The target is a bacterial riboflavin biosynthesis protein. Its site combines exposed nonpolar side chains, several arginines and lysines, and a loop whose backbone is open to hydrogen bonding. All structures and binding outcomes described here are computed predictions, not measurements.

Target sequence: MRRRAFSPSVCLRSMPEKKYLVTIGTFDGVHLGHQKLIRWAMNRARALKMRSRVVFFVSPPRFFFRPSLKVPLLTTGPERRAFLHGLGVDRVEVLRFGSRWAEMPHERFFEDYVIKRWKAGGILVGKDFAFGKGRKGDLPYLQRETAARGMHLSVLPLVRVGGKKISSSGIRSLLAKGDAERAARMLGRPYALTGTAARGRGLGRKLGFPTANLRLPAEVLTPPGVFLVRVAGGPLRGPRDAVCNVGLRPTVNRRGRRLVVEVHVPGFSGDLYGARLKLEFIRRLRGERKFASLEALKRQIGRDIQAMRGRSA

Starting design, a 69-residue minibinder: DLEERKVRVIIEVLARVDDKDIDGPEERLRYAERVYERAIERVGDEELVRELRAVKSEVLRLVVFFGFD

Initially, binder helix 1 lies against target Val71, Pro72 and the helix bearing Ser169, Arg172 and Ser173. Binder helix 3 covers target Arg62, Phe63, Arg66 and Leu69, and the C-terminal tail reaches target Thr26. Each trial modifies the best design so far, the incumbent, and is compared with it. Substitutions always refer to the binder.

## Trial 1: I11L

I11L gives a predicted binder comparable to the starting design, which remains the incumbent. In helix 1, either isomer rests against target Pro72, Arg172 and Ser173, suggesting that this surface accepts both branching patterns.

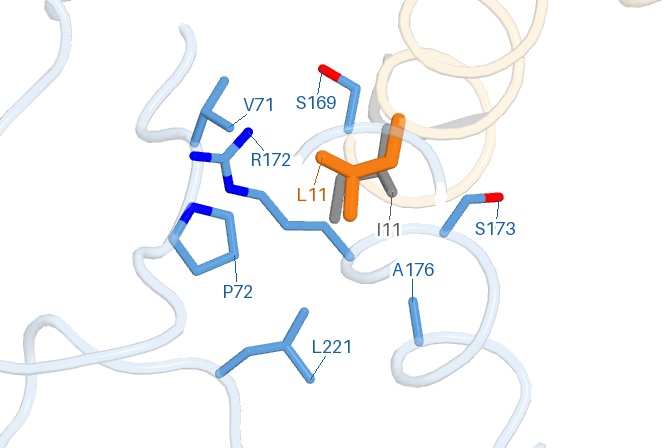
I11L near target Pro72, Arg172 and Ser173, with the old side chain in gray, the new one in orange and target residues in blue. Dashes in these pictures mark polar contacts in a single prediction; a bond that most other predictions lack is treated as absent in the text.

## Trial 2: I11L/L14M/D23S

The I11L/L14M/D23S variant is a better predicted binder and becomes the incumbent. In helix 1, binder Met14 keeps the leucine's contact with target Val71 and also reaches target Phe63. Binder Leu11 retains target Arg172 and Ser173 but leaves Pro72, while Ser23, in a binder loop, only grazes target Lys127. Binder Glu4 loosens from target Leu248.

Methionine's long, flexible side chain suits an aromatic neighbor, making it a plausible source of the gain, but the trial does not isolate it.

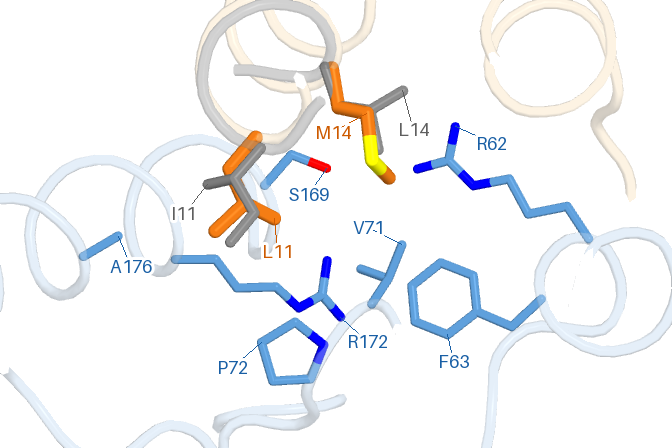
I11L and L14M beside target Phe63, Val71, Pro72 and Arg172.

## Trial 3: E4R

E4R yields a better predicted binder and is carried forward. Near the start of helix 1, the glutamate only brushes target Pro224 and Leu248. Arginine lies against Leu248 and forms a salt bridge with target Glu288, and binder Leu11 regains target Pro72. Arginine probably suits this spot because it offers both an aliphatic stem for the leucine and a positive tip for the carboxylate.

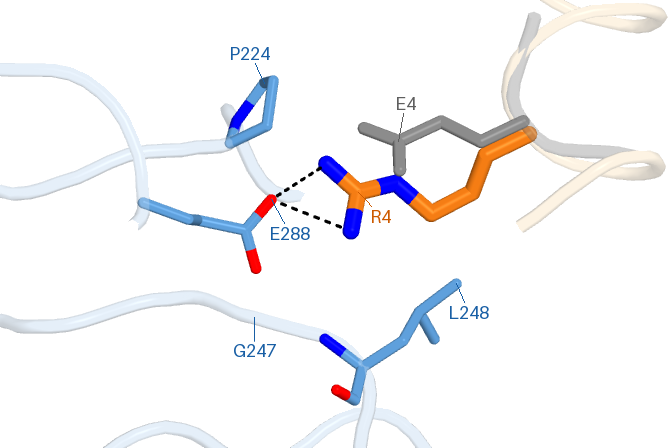
E4R with target Pro224, Leu248 and Glu288.

## Trial 4: R4A/R61I/L62I

With R4A/R61I/L62I, the design is a much poorer predicted binder, and the incumbent stands. Binder Ala4 reaches neither target Leu248 nor Glu288. In helix 3, binder Ile61 still meets target Arg66, now without a like charge, and binder Ile62 keeps the leucine's partners, target Arg62, Phe63, Arg66 and Leu69. Binder Phe65 loses target Pro61.

Truncating position 4 is a likely cost, and β-branched isoleucines may fit the helix less well, but their shares cannot be separated.

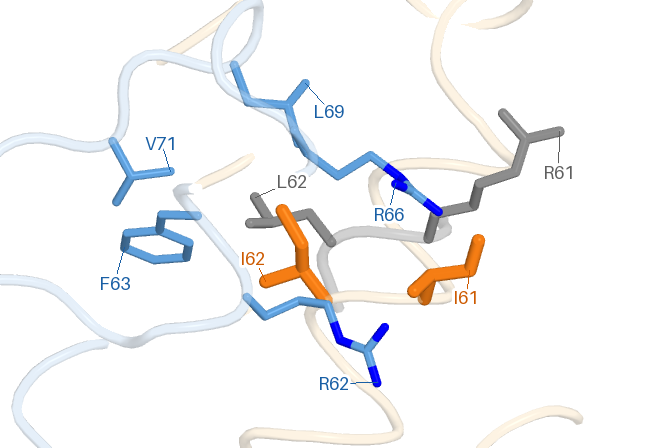
R61I and L62I facing target Arg62, Phe63, Arg66 and Leu69.

## Trial 5: F65I

F65I produces a poorer predicted binder and is dropped. In the binder's tail, Phe65 sits among target Pro61, Arg62, Arg135 and the target's own Phe65. Isoleucine retains only Arg62, although binder Asp69 gains contact with target Ser168. A broad aromatic ring can lie against proline, arginine and other rings, and the shorter isoleucine apparently cannot span this surface.

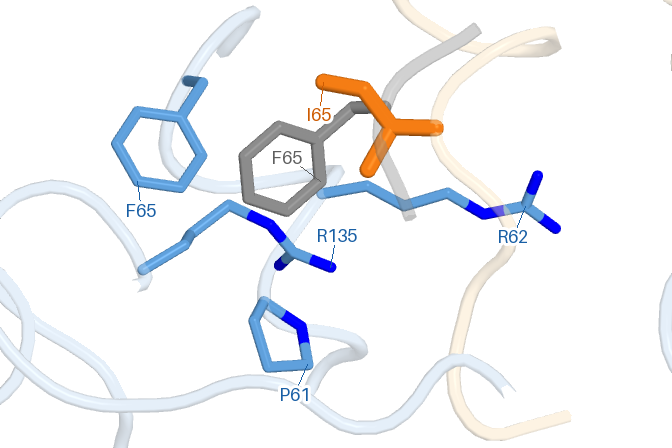
F65I among target Pro61, Arg62, Phe65 and Arg135.

## Trial 6: L62F

The L62F variant is a much poorer predicted binder and is not retained. The phenylalanine in helix 3 keeps target Arg62, Phe63, Arg66 and Leu69 and adds Val71, while binder Val63 gains a backbone hydrogen bond with target Arg62. These added contacts do not explain the decline. One possibility is that the ring is too bulky for the helix to seat well.

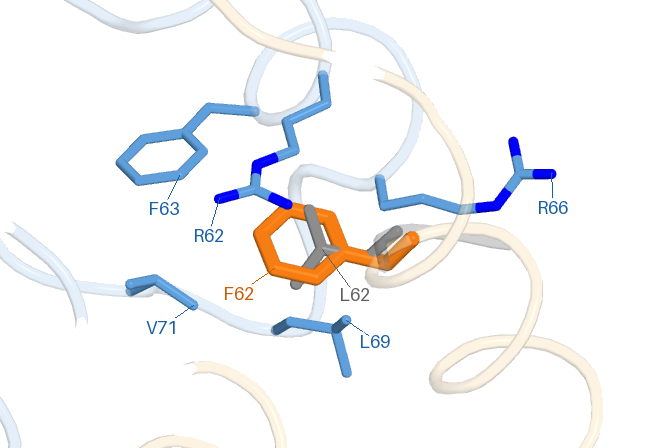
L62F against target Arg62, Phe63, Arg66, Leu69 and Val71.

## Trial 7: F68M

F68M leaves predicted binding about the same, so the incumbent keeps Phe68. This tail residue contacts target Gly25, Phe57, Pro61 and Phe129, whereas methionine contacts target Gly25, Phe27 and Leu156. The backbone hydrogen bond with target Thr26 persists, and binder Asp69 gains a salt bridge with target Arg172. This largely nonpolar region seems to accommodate either large hydrophobic side chain.

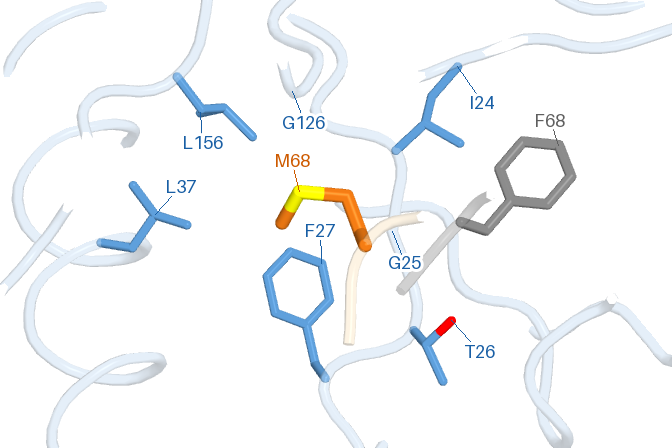
F68M near target Gly25, Thr26, Phe27 and Leu156.

## Trial 8: E58R

E58R makes the design a poorer predicted binder and is discarded. Both side chains lean from helix 3 onto target Arg66. The arginine adds a hydrogen bond with target Ser68, and binder Arg8 comes to rest on target Lys177. Placing another positive charge near target Arg66, already close to binder Arg61, may outweigh those additions.

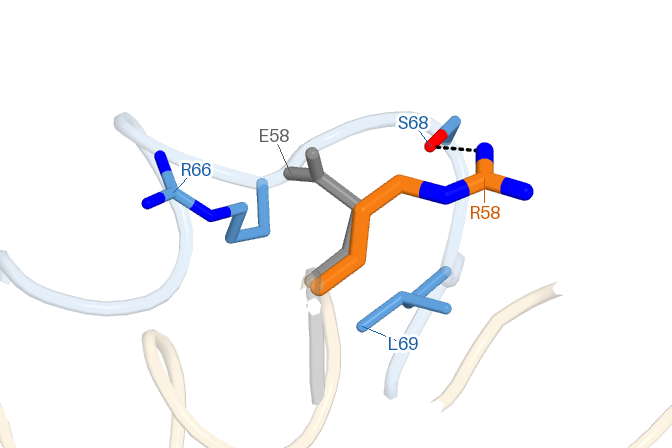
E58R beside target Arg66, Ser68 and Leu69.

## Trial 9: R4E/D21G/F65Y

R4E/D21G/F65Y is a poorer predicted binder, leaving the incumbent in place. Restoring binder Glu4 removes the salt bridge with target Glu288 and most contact with Leu248. Binder Tyr65 only skims target Arg62, giving up the phenylalanine's broad packing, perhaps because its hydroxyl is hard to accommodate. Binder loop position 21 stays peripheral with either residue. The result agrees with trial 3, although the other substitutions may also contribute.

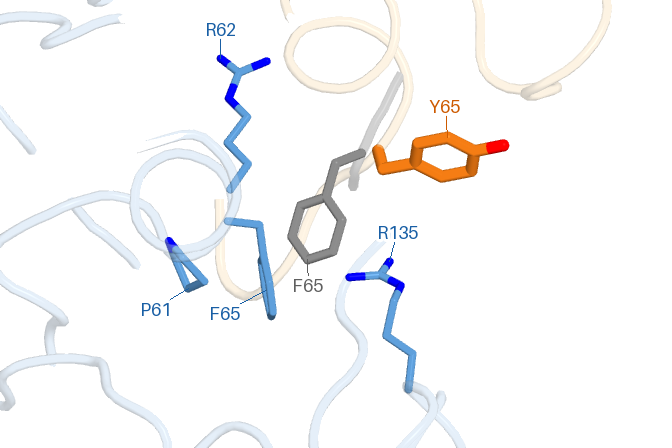
F65Y with target Pro61, Arg62, Phe65 and Arg135.

## Trial 10: R4Y

R4Y gives a similar predicted binder, and Arg4 stays. Tyrosine forfeits the salt bridge with target Glu288 but keeps target Leu248 and extends to Arg258 and Leu259. Wider packing appears to compensate for the lost charge pair, so this position need not be positive.

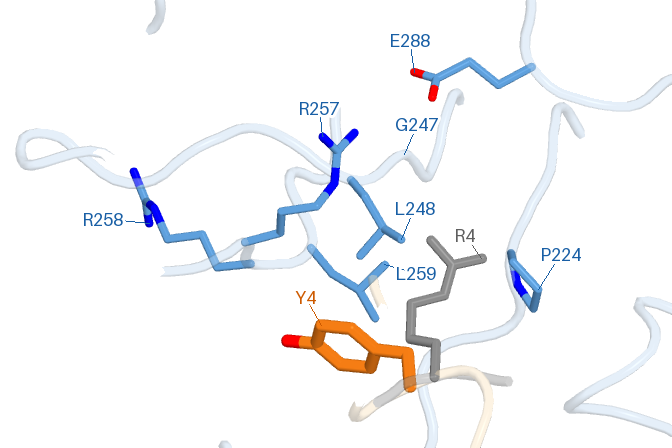
R4Y near target Leu248, Arg258, Leu259 and Glu288.

## Trial 11: V7L

With V7L, the design is a better predicted binder and replaces the incumbent. Binder Val7, in helix 1, has only marginal contact with target Leu69, whereas leucine settles against target Pro72. Elsewhere, binder Arg8 gains target Lys177, while binder Leu11 and Leu62 lose target Pro72 and Phe63, respectively. Leucine's extra reach toward the nonpolar proline ring probably helps, as may its greater preference for helices.

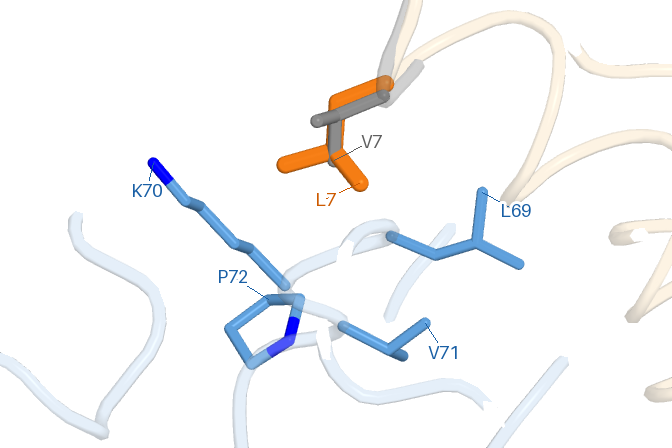
V7L beside target Leu69, Val71 and Pro72.

## Trial 12: D19E/D21N/E58M

The D19E/D21N/E58M variant is a poorer predicted binder and is set aside. Lengthening binder Asp19, at the end of helix 1, breaks its hydrogen bond with target Ser167. Binder Met58 preserves packing with target Arg66 and Leu69 but loses the hydrogen bond with Ser68, while binder Asn21 gains one with target Lys165. The lost bonds and the reduced negative charge beside a basic surface are both plausible causes.

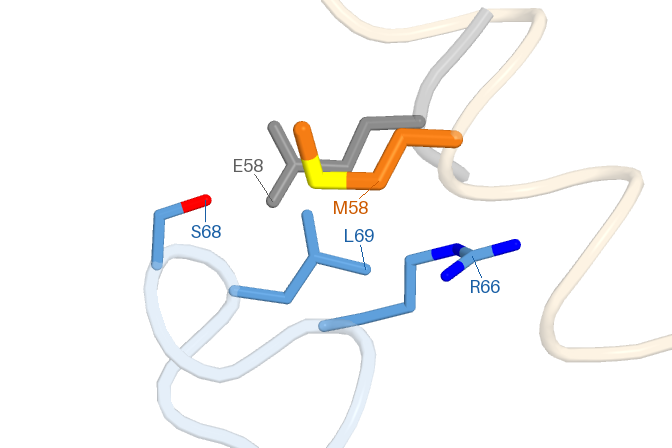
E58M facing target Arg66, Ser68 and Leu69.

## Trial 13: L7A/E12K/D69E

L7A/E12K/D69E results in a poorer predicted binder and is not adopted. Binder Ala7 no longer reaches target Pro72, and binder position 12 remains at the margin near target Ser173. At the C-terminus, binder Glu69 keeps a backbone hydrogen bond with target His34 and trades its bond to target Ser168 for contact with Pro60 and a salt bridge with Arg62. A penalty for shortening Leu7 would fit trial 11, but is not isolated here.

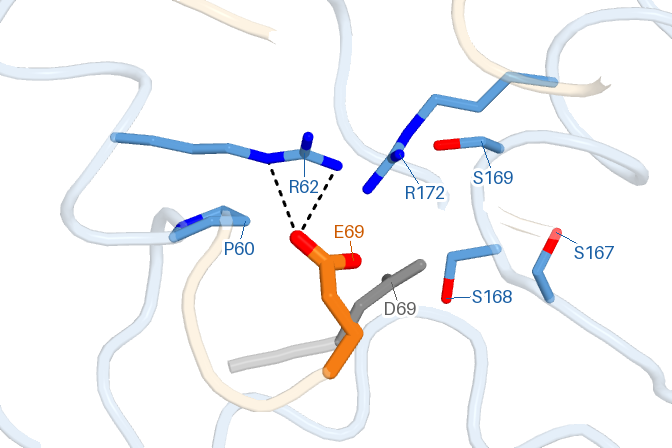
D69E near target Pro60, Arg62 and Ser168.

## Trial 14: L7W/F66D/F68L

Combining L7W/F66D/F68L gives a much poorer predicted binder, and the incumbent is unchanged. Binder Trp7 lies on target Leu69, Lys70 and Val71 instead of Pro72. Binder Phe66 scarcely meets target Arg135, but its replacement brings a negative charge close to target Asp128. Binder Leu68 keeps target Gly25 and Thr26 and adds Gly126 and Leu156. Charge repulsion and an oversized residue at position 7 are reasonable explanations, though neither is tested alone.

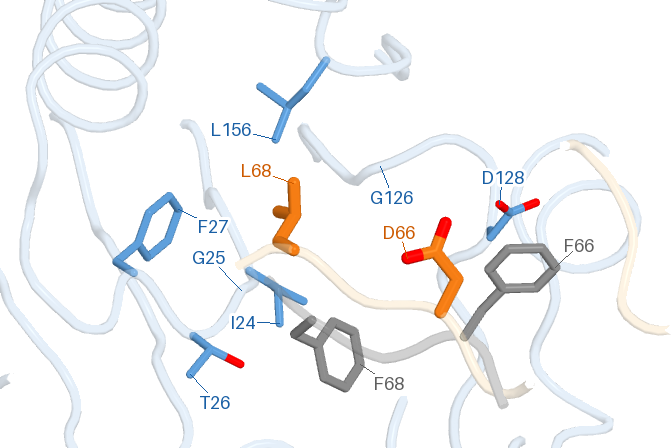
F66D and F68L with target Gly25, Thr26, Asp128 and Leu156.

## Trial 15: V55I

V55I yields a roughly equivalent predicted binder and is not carried forward. Both side chains in helix 3 only graze target Leu69, so the extra carbon apparently finds little to bury against.

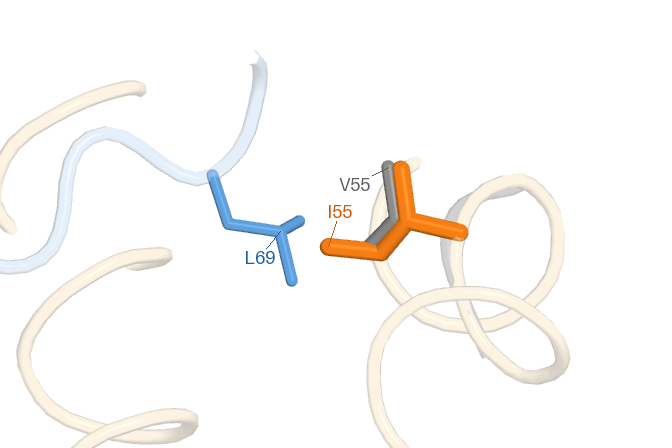
V55I next to target Leu69.

## Trial 16: R61K/F66P/G67P

The R61K/F66P/G67P variant is a better predicted binder and becomes the incumbent. Binder Lys61, like the arginine, lies against the similarly charged target Arg66. Binder Pro66 now rests on target Asp128, while binder Pro67 lightly touches target Arg62.

Neighboring interactions also shift. Binder Glu58 forms a salt bridge with target Arg66, replacing its packing there and its bond to target Ser68. Binder Phe65 gains a backbone hydrogen bond with target Arg62, and binder Asp69 leaves target His34 to pair backbone to backbone with Thr26. The prolines may stiffen the tail in a suitable shape, but no single substitution can be credited.

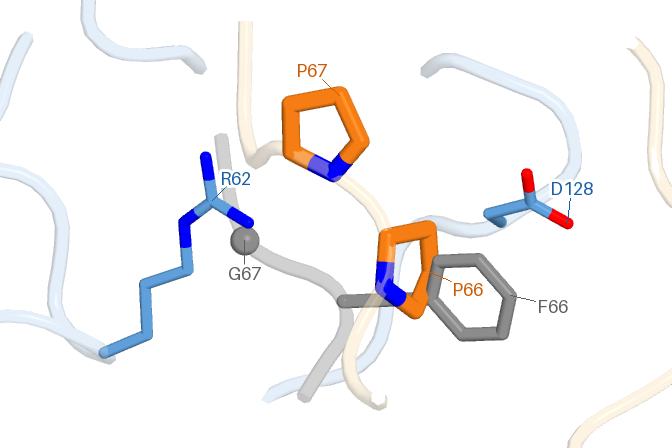
F66P and G67P near target Arg62 and Asp128.

## Final design and target preferences

The best design carries E4R/V7L/I11L/L14M/D23S/R61K/F66P/G67P. It is a much better predicted binder than the starting design, and its interface is modelled with confidence.

Final sequence: DLERRKLRVILEVMARVDDKDISGPEERLRYAERVYERAIERVGDEELVRELRAVKSEVLKLVVFPPFD

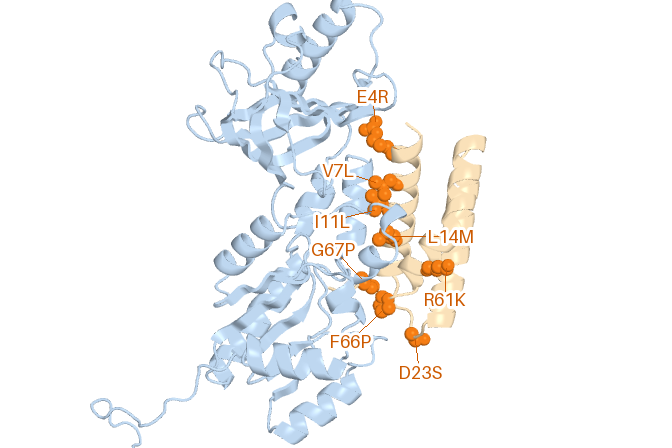
The final complex, with the target in pale blue, the binder in pale orange and side chains that differ from the start as orange spheres.

On binder helix 1, the predictions favor a large residue at position 4 that covers target Leu248, either arginine paired with target Glu288 or tyrosine. They also favor medium-sized nonpolar residues along the helix: Leu7 on target Pro72, leucine or isoleucine at 11 against target Arg172 and Ser173, and probably Met14 on target Phe63 and Val71. Binder Asp18, Asp19 and Asp21 supply polar contacts with target Arg62, Ser167 and Arg160, respectively, though none is tested alone.

On helix 3, the favored residues are Leu62 at the patch around target Phe63 and Leu69, and Glu58 beside target Arg66. In the binder's tail, they are Phe65, phenylalanine or methionine at 68, and possibly prolines at 66 and 67, with the terminal backbone bonded to target Thr26 and Phe27.

The predictions disfavor glutamate at binder position 4, arginine at 58, isoleucine at 65 and especially phenylalanine at 62. Combined substitutions argue more tentatively against alanine at 4 or 7, tryptophan at 7, tyrosine at 65 and an acidic residue at 66 beside target Asp128.